Nanobody variants against a Streptomyces DUF3253 protein

A glutamine stands out on one helix of the target, a DUF3253 domain-containing protein from Streptomyces. It offers a hydrogen-bonding amide amid alanines and leucines, in a patch bordered by glutamates and arginines. The binder is a nanobody (VHH). Everything said here about structures and binding comes from computed predictions, and none of it from measurement.

Target sequence: MDFNITAQEEALLLRIREDLHAGSTPREDDLAAELGDEVRGRVRSLGARGWLVVRPAPDGTVYVEGLSSLAESALSNRRDVGDQ

Starting nanobody: QVQLQESGGGLVQPGGSLRLSCAASGFTFRHWIMSWVRQAPGEGREWVSYIIISGDRAYYADSVKGRFTIARDNVKNTLYLLMDSLKSDDTAVYYCARVRFAALDVTDPAGYDVWGQGTQVTVSS

Here is the predicted structure of the unmutated complex.
Amino acid sequence: MDFNITAQEEALLLRIREDLHAGSTPREDDLAAELGDEVRGRVRSLGARGWLVVRPAPDGTVYVEGLSSLAESALSNRRDVGDQ
Amino acid sequence: QVQLQESGGGLVQPGGSLRLSCAASGFTFRHWIMSWVRQAPGEGREWVSYIIISGDRAYYADSVKGRFTIARDNVKNTLYLLMDSLKSDDTAVYYCARVRFAALDVTDPAGYDVWGQGTQVTVSS
Repeated sequence: MDFNITAQEEALLLRIREDLHAGSTPREDDLAAELGDEVRGRVRSLGARGWLVVRPAPDGTVYVEGLSSLAESALSNRRDVGDQ
Repeated sequence: QVQLQESGGGLVQPGGSLRLSCAASGFTFRHWIMSWVRQAPGEGREWVSYIIISGDRAYYADSVKGRFTIARDNVKNTLYLLMDSLKSDDTAVYYCARVRFAALDVTDPAGYDVWGQGTQVTVSS
């Protein structure tokens, strides 16, 4: 199946996957501190769309437990508008 | 301090080649999409190329496709632009830039938040 993601969605998924492969579960607050607050909306959007496995914690933060198989497929099929 | 510093520009004959380098410091380079932009005298900024964070895929403006190659070294925190088959139309100041995560169109320089000072490339016979 064809999945199109934006370059920024791809960057975020790859950034998250790096942490997951290193054995950590990245927190939204830490991602936002590094990449800017706009990442919070993207983490939540990817979670709602089923690309990230996210957990809310009692303190209000969100952390990422994994990428779904949908997200891994999307990383394999990325397309862009600039290069023909 | 977050910095990008370009080097490698110069004067070259048509058909020649140059390699531009961009040294990054003050941020975790491997986490950011990086881009090359050029500006010819009297022109607006023109997106040239960007590369995803892993370095595995790269994208090019039609005007440079097949002639330019972008690459990144995430260990050395360096972005490169290899330019082959240079033409007079390639004469410009070339800038290395970091793509702001909020940017929706990574080919639009309005969404870049860190810029180098630029390096001049002049293609002249």

Numbering is sequential along each chain and follows no antibody scheme. At the start, the glutamine, target Q8, meets I33 in the binder's CDR1 loop and R100 and V106 in CDR3. Each round changes the binder and is compared with the parent sequence, the best design up to that point.

Round 1 combines I52->Y and I53->Y in CDR2, where I52 grazes target E10 and L14 and I53 rests against target A11, L14 and R15. The pair ranks lower and is dropped. No reliable binding pose emerges. Two aromatic rings may be too bulky this near the helix, though neither can be blamed individually.

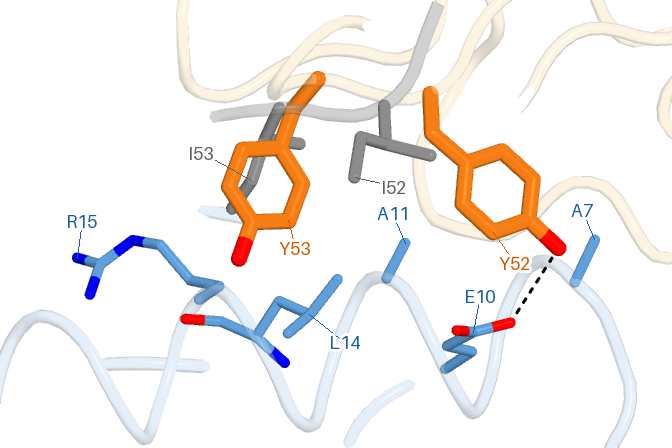
I52->Y and I53->Y near target E10, A11, L14 and R15, with old side chains in gray, new ones in orange and target residues in blue. The close-ups each come from a single predicted structure, whose polar contacts are dashed; the text counts only contacts that most of the models share.

Round 2 makes H31->N in CDR1. The histidine hydrogen-bonds to target R15, E18 and E34 and also lies against that arginine. The change is predicted to diminish binding and is not kept. The variant's placement is uncertain; asparagine is polar too, but may be too short to link all these partners.

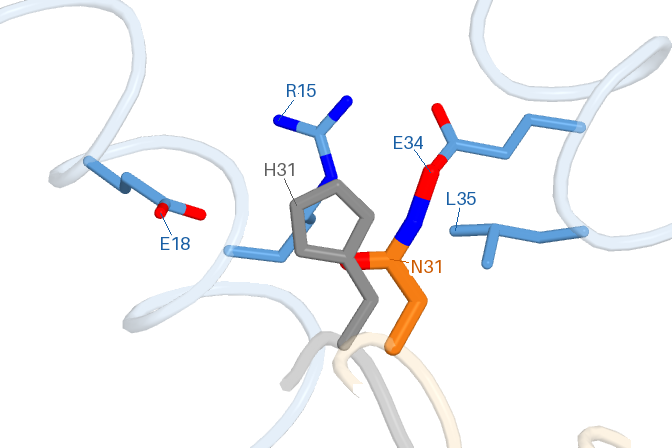
H31->N among target R15, E18, E34 and L35.

In round 3, I53->K replaces the CDR2 isoleucine that touches target A11, L14 and R15. This variant is expected to be a far weaker binder and is discarded. It has no dependable pose. A positive charge probably sits poorly beside a nonpolar patch and an arginine.

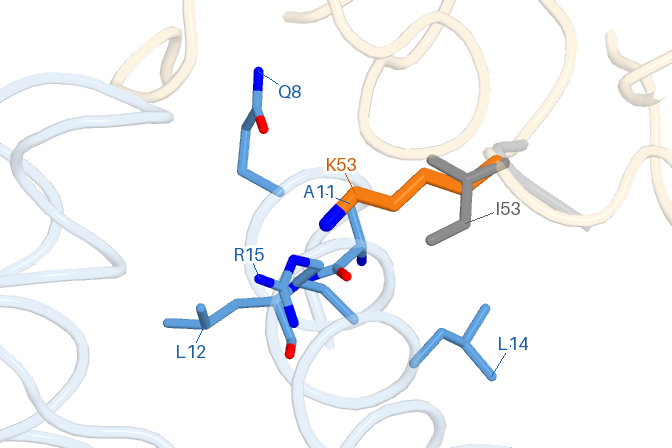
I53->K laid onto the parent's pose, beside target A11, L14 and R15.

Round 4 pairs S54->M in CDR2 with L104->W in CDR3. S54 has no consistent target contact, and L104 only brushes target R42. The ranking is about the same, so the parent sequence stays. M54 reaches target L14 and W104 remains marginal, while binder K65 and V106 lose their packing on target Q84 and Q8, respectively. Gains and losses may cancel.

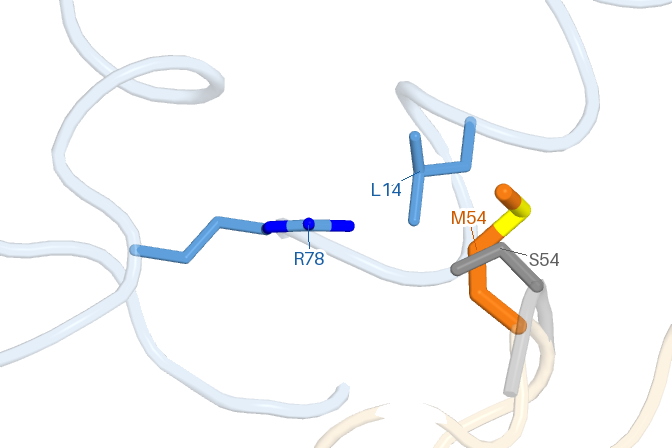
S54->M with target L14 and R78.

Round 5 tries V99->Q, at a CDR3 residue in faint contact with target Q8. It is computed to be unfavorable, and valine stays. With no trustworthy pose, contacts cannot explain this, although valine may help support the base of the loop.

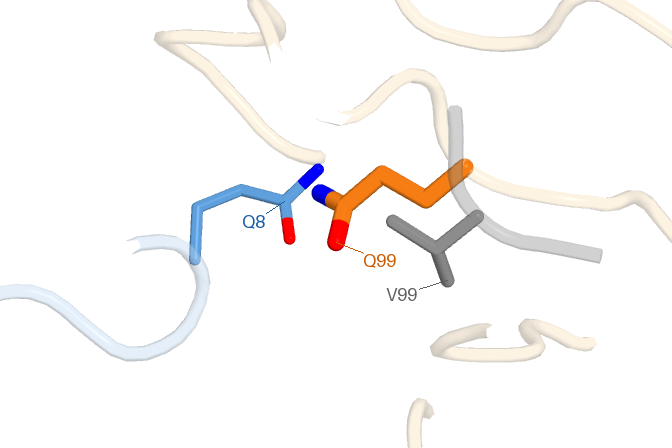
V99->Q next to target Q8.

Round 6 makes G55->S in CDR2, where glycine has no lasting contact with the target. The variant ranks higher and becomes the parent sequence. Serine has no steady partner either, but binder I52 now packs against target A7 and A11, and binder Y59 against target G82, while binder K65 leaves target Q84. The benefit may be indirect, with serine restricting the loop to a shape that seats its neighbors better.

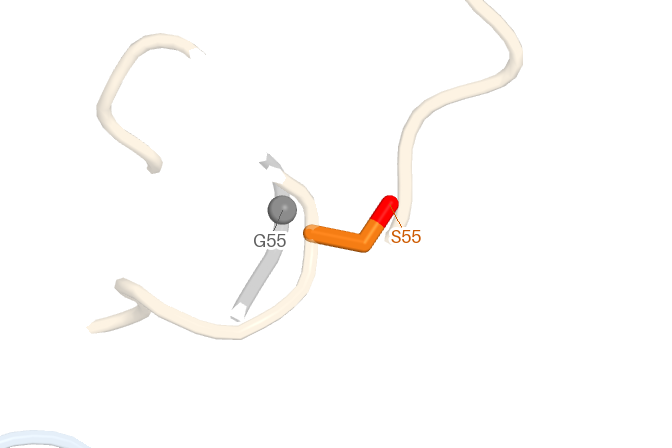
G55->S, with no target residue near enough to be drawn.

Round 7 tests I33->F, at the CDR1 residue nestled against target A7, Q8 and A11. Predicted binding diminishes sharply, and the change is rejected. The complex cannot be modelled with confidence. The small alanines presumably let the helix come close, leaving little room for a ring.

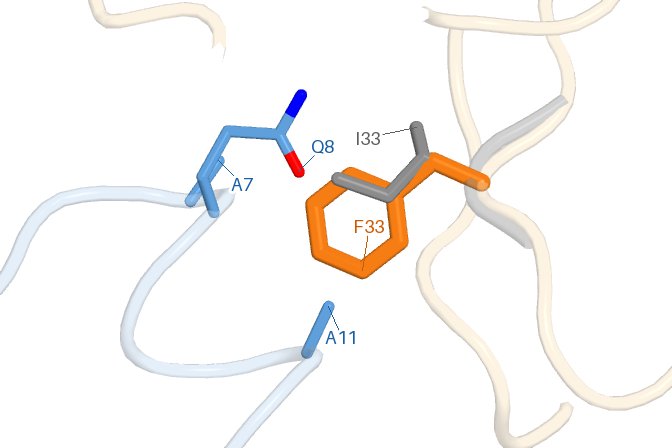
I33->F superimposed on the parent's pose, with target A7, Q8 and A11.

Round 8 brings F101->H to CDR3. The phenylalanine contacts target Q8, A11, L12, L35 and V39, and its backbone hydrogen-bonds to target R42. The change is computed to be roughly neutral and is not adopted. Histidine packs only against target L35, and some packing elsewhere is lost. However, the bond to target R42 survives, and the backbones of binder H101 and A103 bond to target Q8, which may compensate.

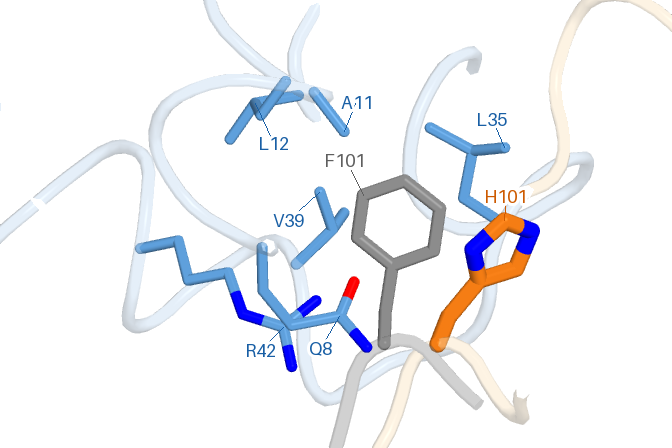
F101->H amid target Q8, L12, L35, V39 and R42.

Round 9 concerns R57->K in CDR2. The arginine forms a salt bridge with target E10, bonds to the backbone of target L75 and lies against the like-charged target R79. Predicted binding hardly moves, and arginine is retained. Lysine keeps the salt bridge and packs against target E10 and R78, suggesting that either positive side chain serves.

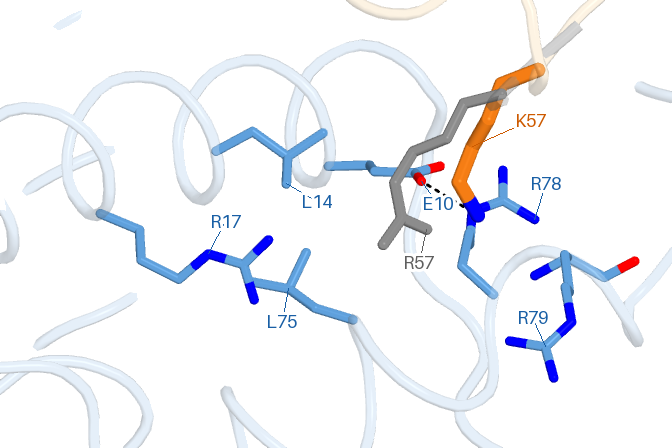
R57->K near target E10, L75, R78 and R79.

In round 10, I52->L alters the CDR2 residue now resting on target A7, E10 and A11. The variant is expected to be a weaker binder and is set aside. Leucine holds only target A7, and binder R57 and Y59 lose some packing, although binder R100 gains a salt bridge with target E38. Since the two side chains are equal in size, the position of the branch probably matters.

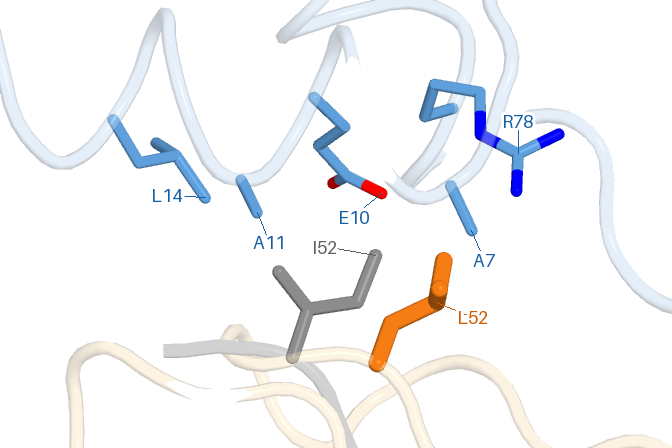
I52->L facing target A7, E10 and A11.

Round 11 tries F101->W, at the CDR3 ring spanning target Q8, A11, L12, L35 and V39. It ranks about level with the parent sequence, which stands. Tryptophan preserves the nonpolar contacts and the backbone bond to target R42, and the backbone of binder A103 gains a bond to target Q8. This patch seems to accommodate a larger ring without rewarding it.

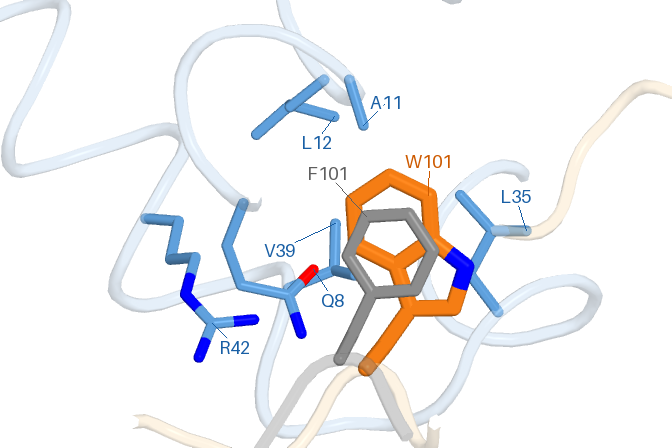
F101->W with target A11, L12, L35, V39 and R42.

Round 12 makes I33->N, where the CDR1 isoleucine meets target A7, Q8 and A11. This is computed to be strongly unfavorable and is not kept. No convincing pose results. As both a larger ring and a similarly sized amide fare badly, the site likely needs a compact shape and a nonpolar surface together.

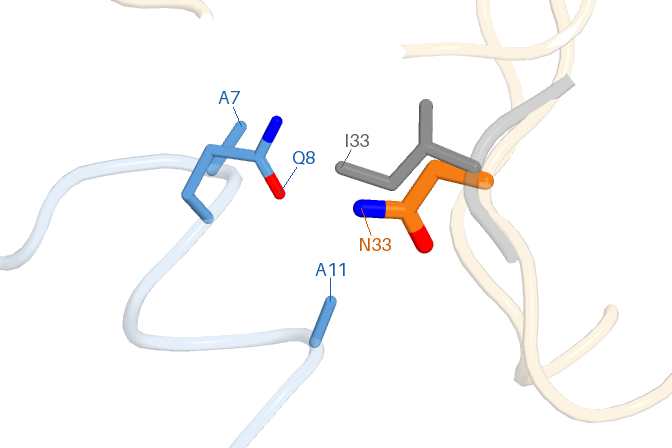
I33->N placed on the parent's pose, by target A7, Q8 and A11.

Round 13 introduces V106->T in CDR3, where valine leans on target A7 and Q8. Expected binding is essentially unchanged, so valine remains. Threonine still touches the alanine and hydrogen-bonds to the glutamine, apparently an even trade between side chains of similar shape.

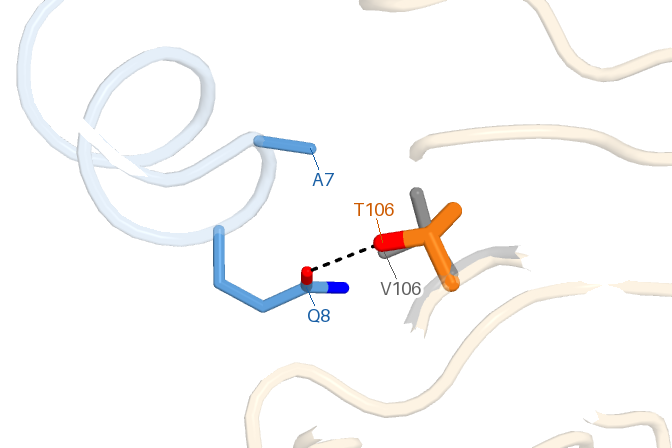
V106->T beside target A7 and Q8.

In round 14, R30->K changes the CDR1 residue that forms a salt bridge with target E18. The two versions rank about equally, and the parent sequence is kept. Lysine makes the same bridge, so charge seems to matter more here than the group carrying it.

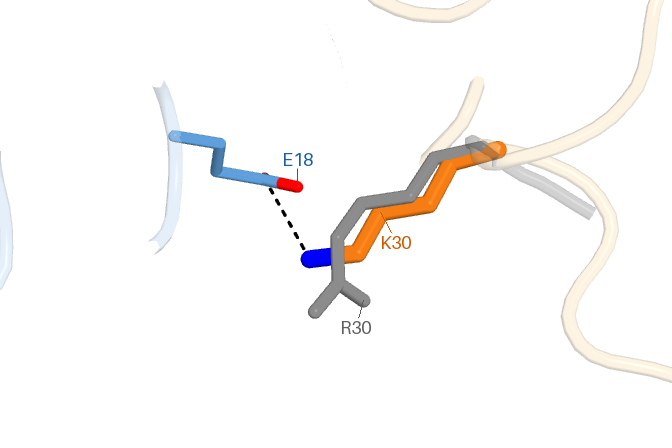
R30->K opposite target E18.

Round 15 joins I33->Y in CDR1 to D56->Y in CDR2. I33 sits against target A7, Q8 and A11, while D56 only skims target R79 and D83. The variant ranks far lower and is dropped. Its pose is unresolved. Crowding at binder position 33 would agree with round 7, but the share due to Y56 is unknown.

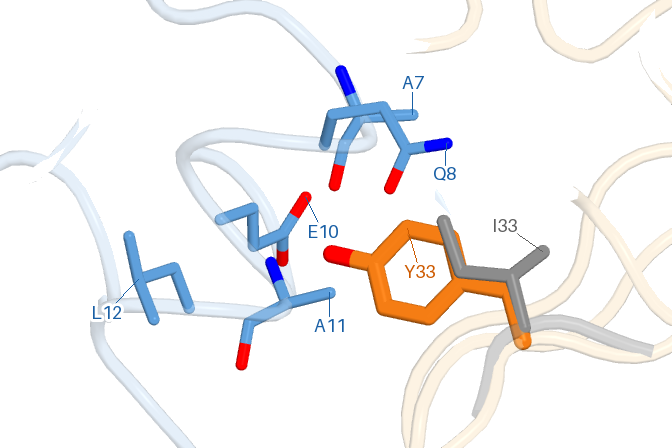
I33->Y overlaid on the parent's pose, near target A7, Q8 and A11.

Round 16 combines H31->Y in CDR1 with A102->N in CDR3. H31 hydrogen-bonds to target R15, E18 and E34, and A102 touches target E38. Together the changes are predicted to diminish binding, and neither is kept. Tyrosine still packs against target R15 and E34 but makes none of the histidine's hydrogen bonds, whereas N102 adds one to target E38. The lost network may outweigh that and other new bonds, which would fit round 2, though the two changes are not separated.

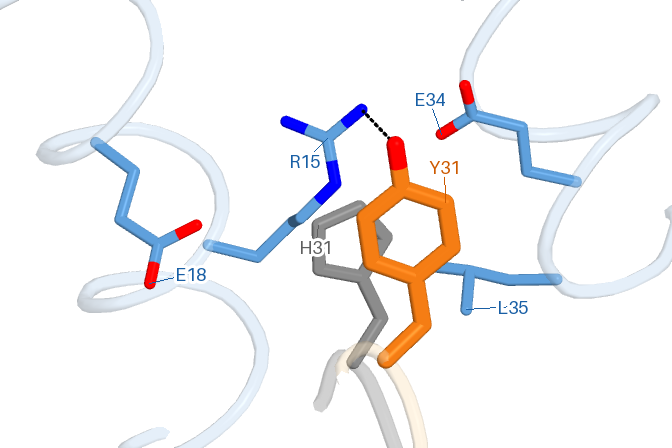
H31->Y among target R15, E18, E34 and L35.

Round 17 tests R100->G in CDR3. In the parent sequence, the arginine's only steady contact is a backbone hydrogen bond to target Q8; its initial salt bridge with target E38 is absent. The change is predicted to boost binding and joins S55 in the parent sequence. Glycine keeps the bond, and the backbone of binder A103 adds another to target Q8. That bond also appears in the neutral rounds 8 and 11, so it is unlikely to be the whole explanation. Shedding a long side chain may also let the loop settle more easily.

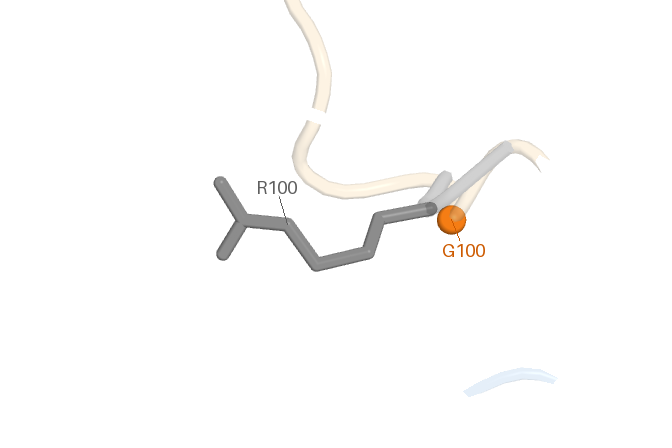
R100->G, with no target residue within drawing range.

Round 18 pairs S54->M with D56->G in CDR2. S54 has no stable partner, and D56 now lies against target R79. The variant is expected to be a much stronger binder and becomes the parent sequence. M54 packs against target L14, G56 makes no steady contact, and binder S55 gains a hydrogen bond to target E10. Binder R30 and R57 lose some packing but keep their salt bridges. Glycine may let the loop turn so that M54 and S55 both engage. Methionine brings no net gain in round 4, with a different parent and companion change, and G56 is never tried alone, so the credit belongs to the pair.

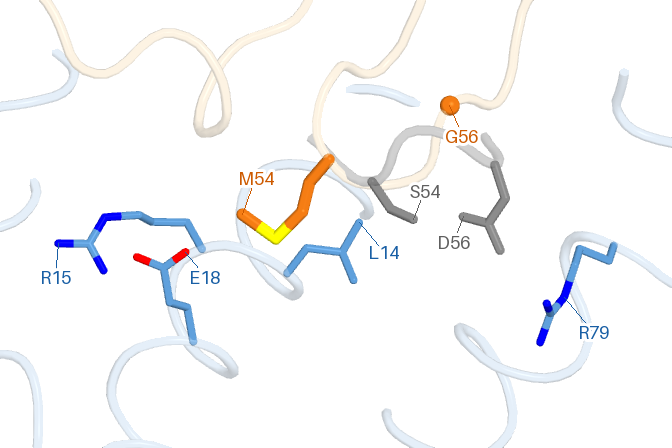
S54->M and D56->G near target L14, R15, E18 and R79.

The best design overall is that of round 18, which carries S54->M, G55->S, D56->G and R100->G. It ranks far higher than the start, and its interface is predicted with confidence.

Final nanobody: QVQLQESGGGLVQPGGSLRLSCAASGFTFRHWIMSWVRQAPGEGREWVSYIIIMSGRAYYADSVKGRFTIARDNVKNTLYLLMDSLKSDDTAVYYCARVGFAALDVTDPAGYDVWGQGTQVTVSS

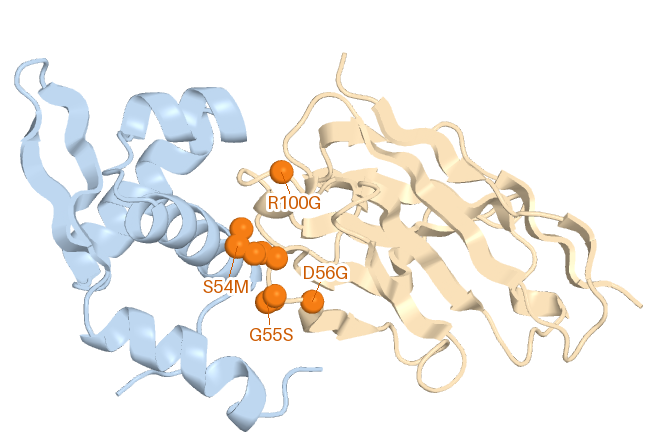
The whole final complex, with the target in pale blue, the binder in pale orange and side chains that differ from the start as orange spheres.

Against this target, the predictions favor close nonpolar packing around target A7 and A11, supplied by isoleucines at binder positions 33 and 52. They favor histidine at binder position 31 to link target R15, E18 and E34. A ring at binder position 101 faces target L12, L35 and V39, with phenylalanine, tryptophan and histidine ranking alike. Binder positions 30 and 57 can use arginine or lysine to pair with target E18 and E10, respectively, and position 106 accepts valine or threonine.

In the loops, the predictions favor M54, S55 and G56 together in CDR2, engaging target L14 and E10, and G100 in a CDR3 whose backbone bonds to target Q8 and R42. The binder changes they disfavor most are an aromatic ring or asparagine at position 33 and lysine at 53. Also best avoided are replacement of H31, leucine at 52, paired tyrosines at 52 and 53, and glutamine at 99.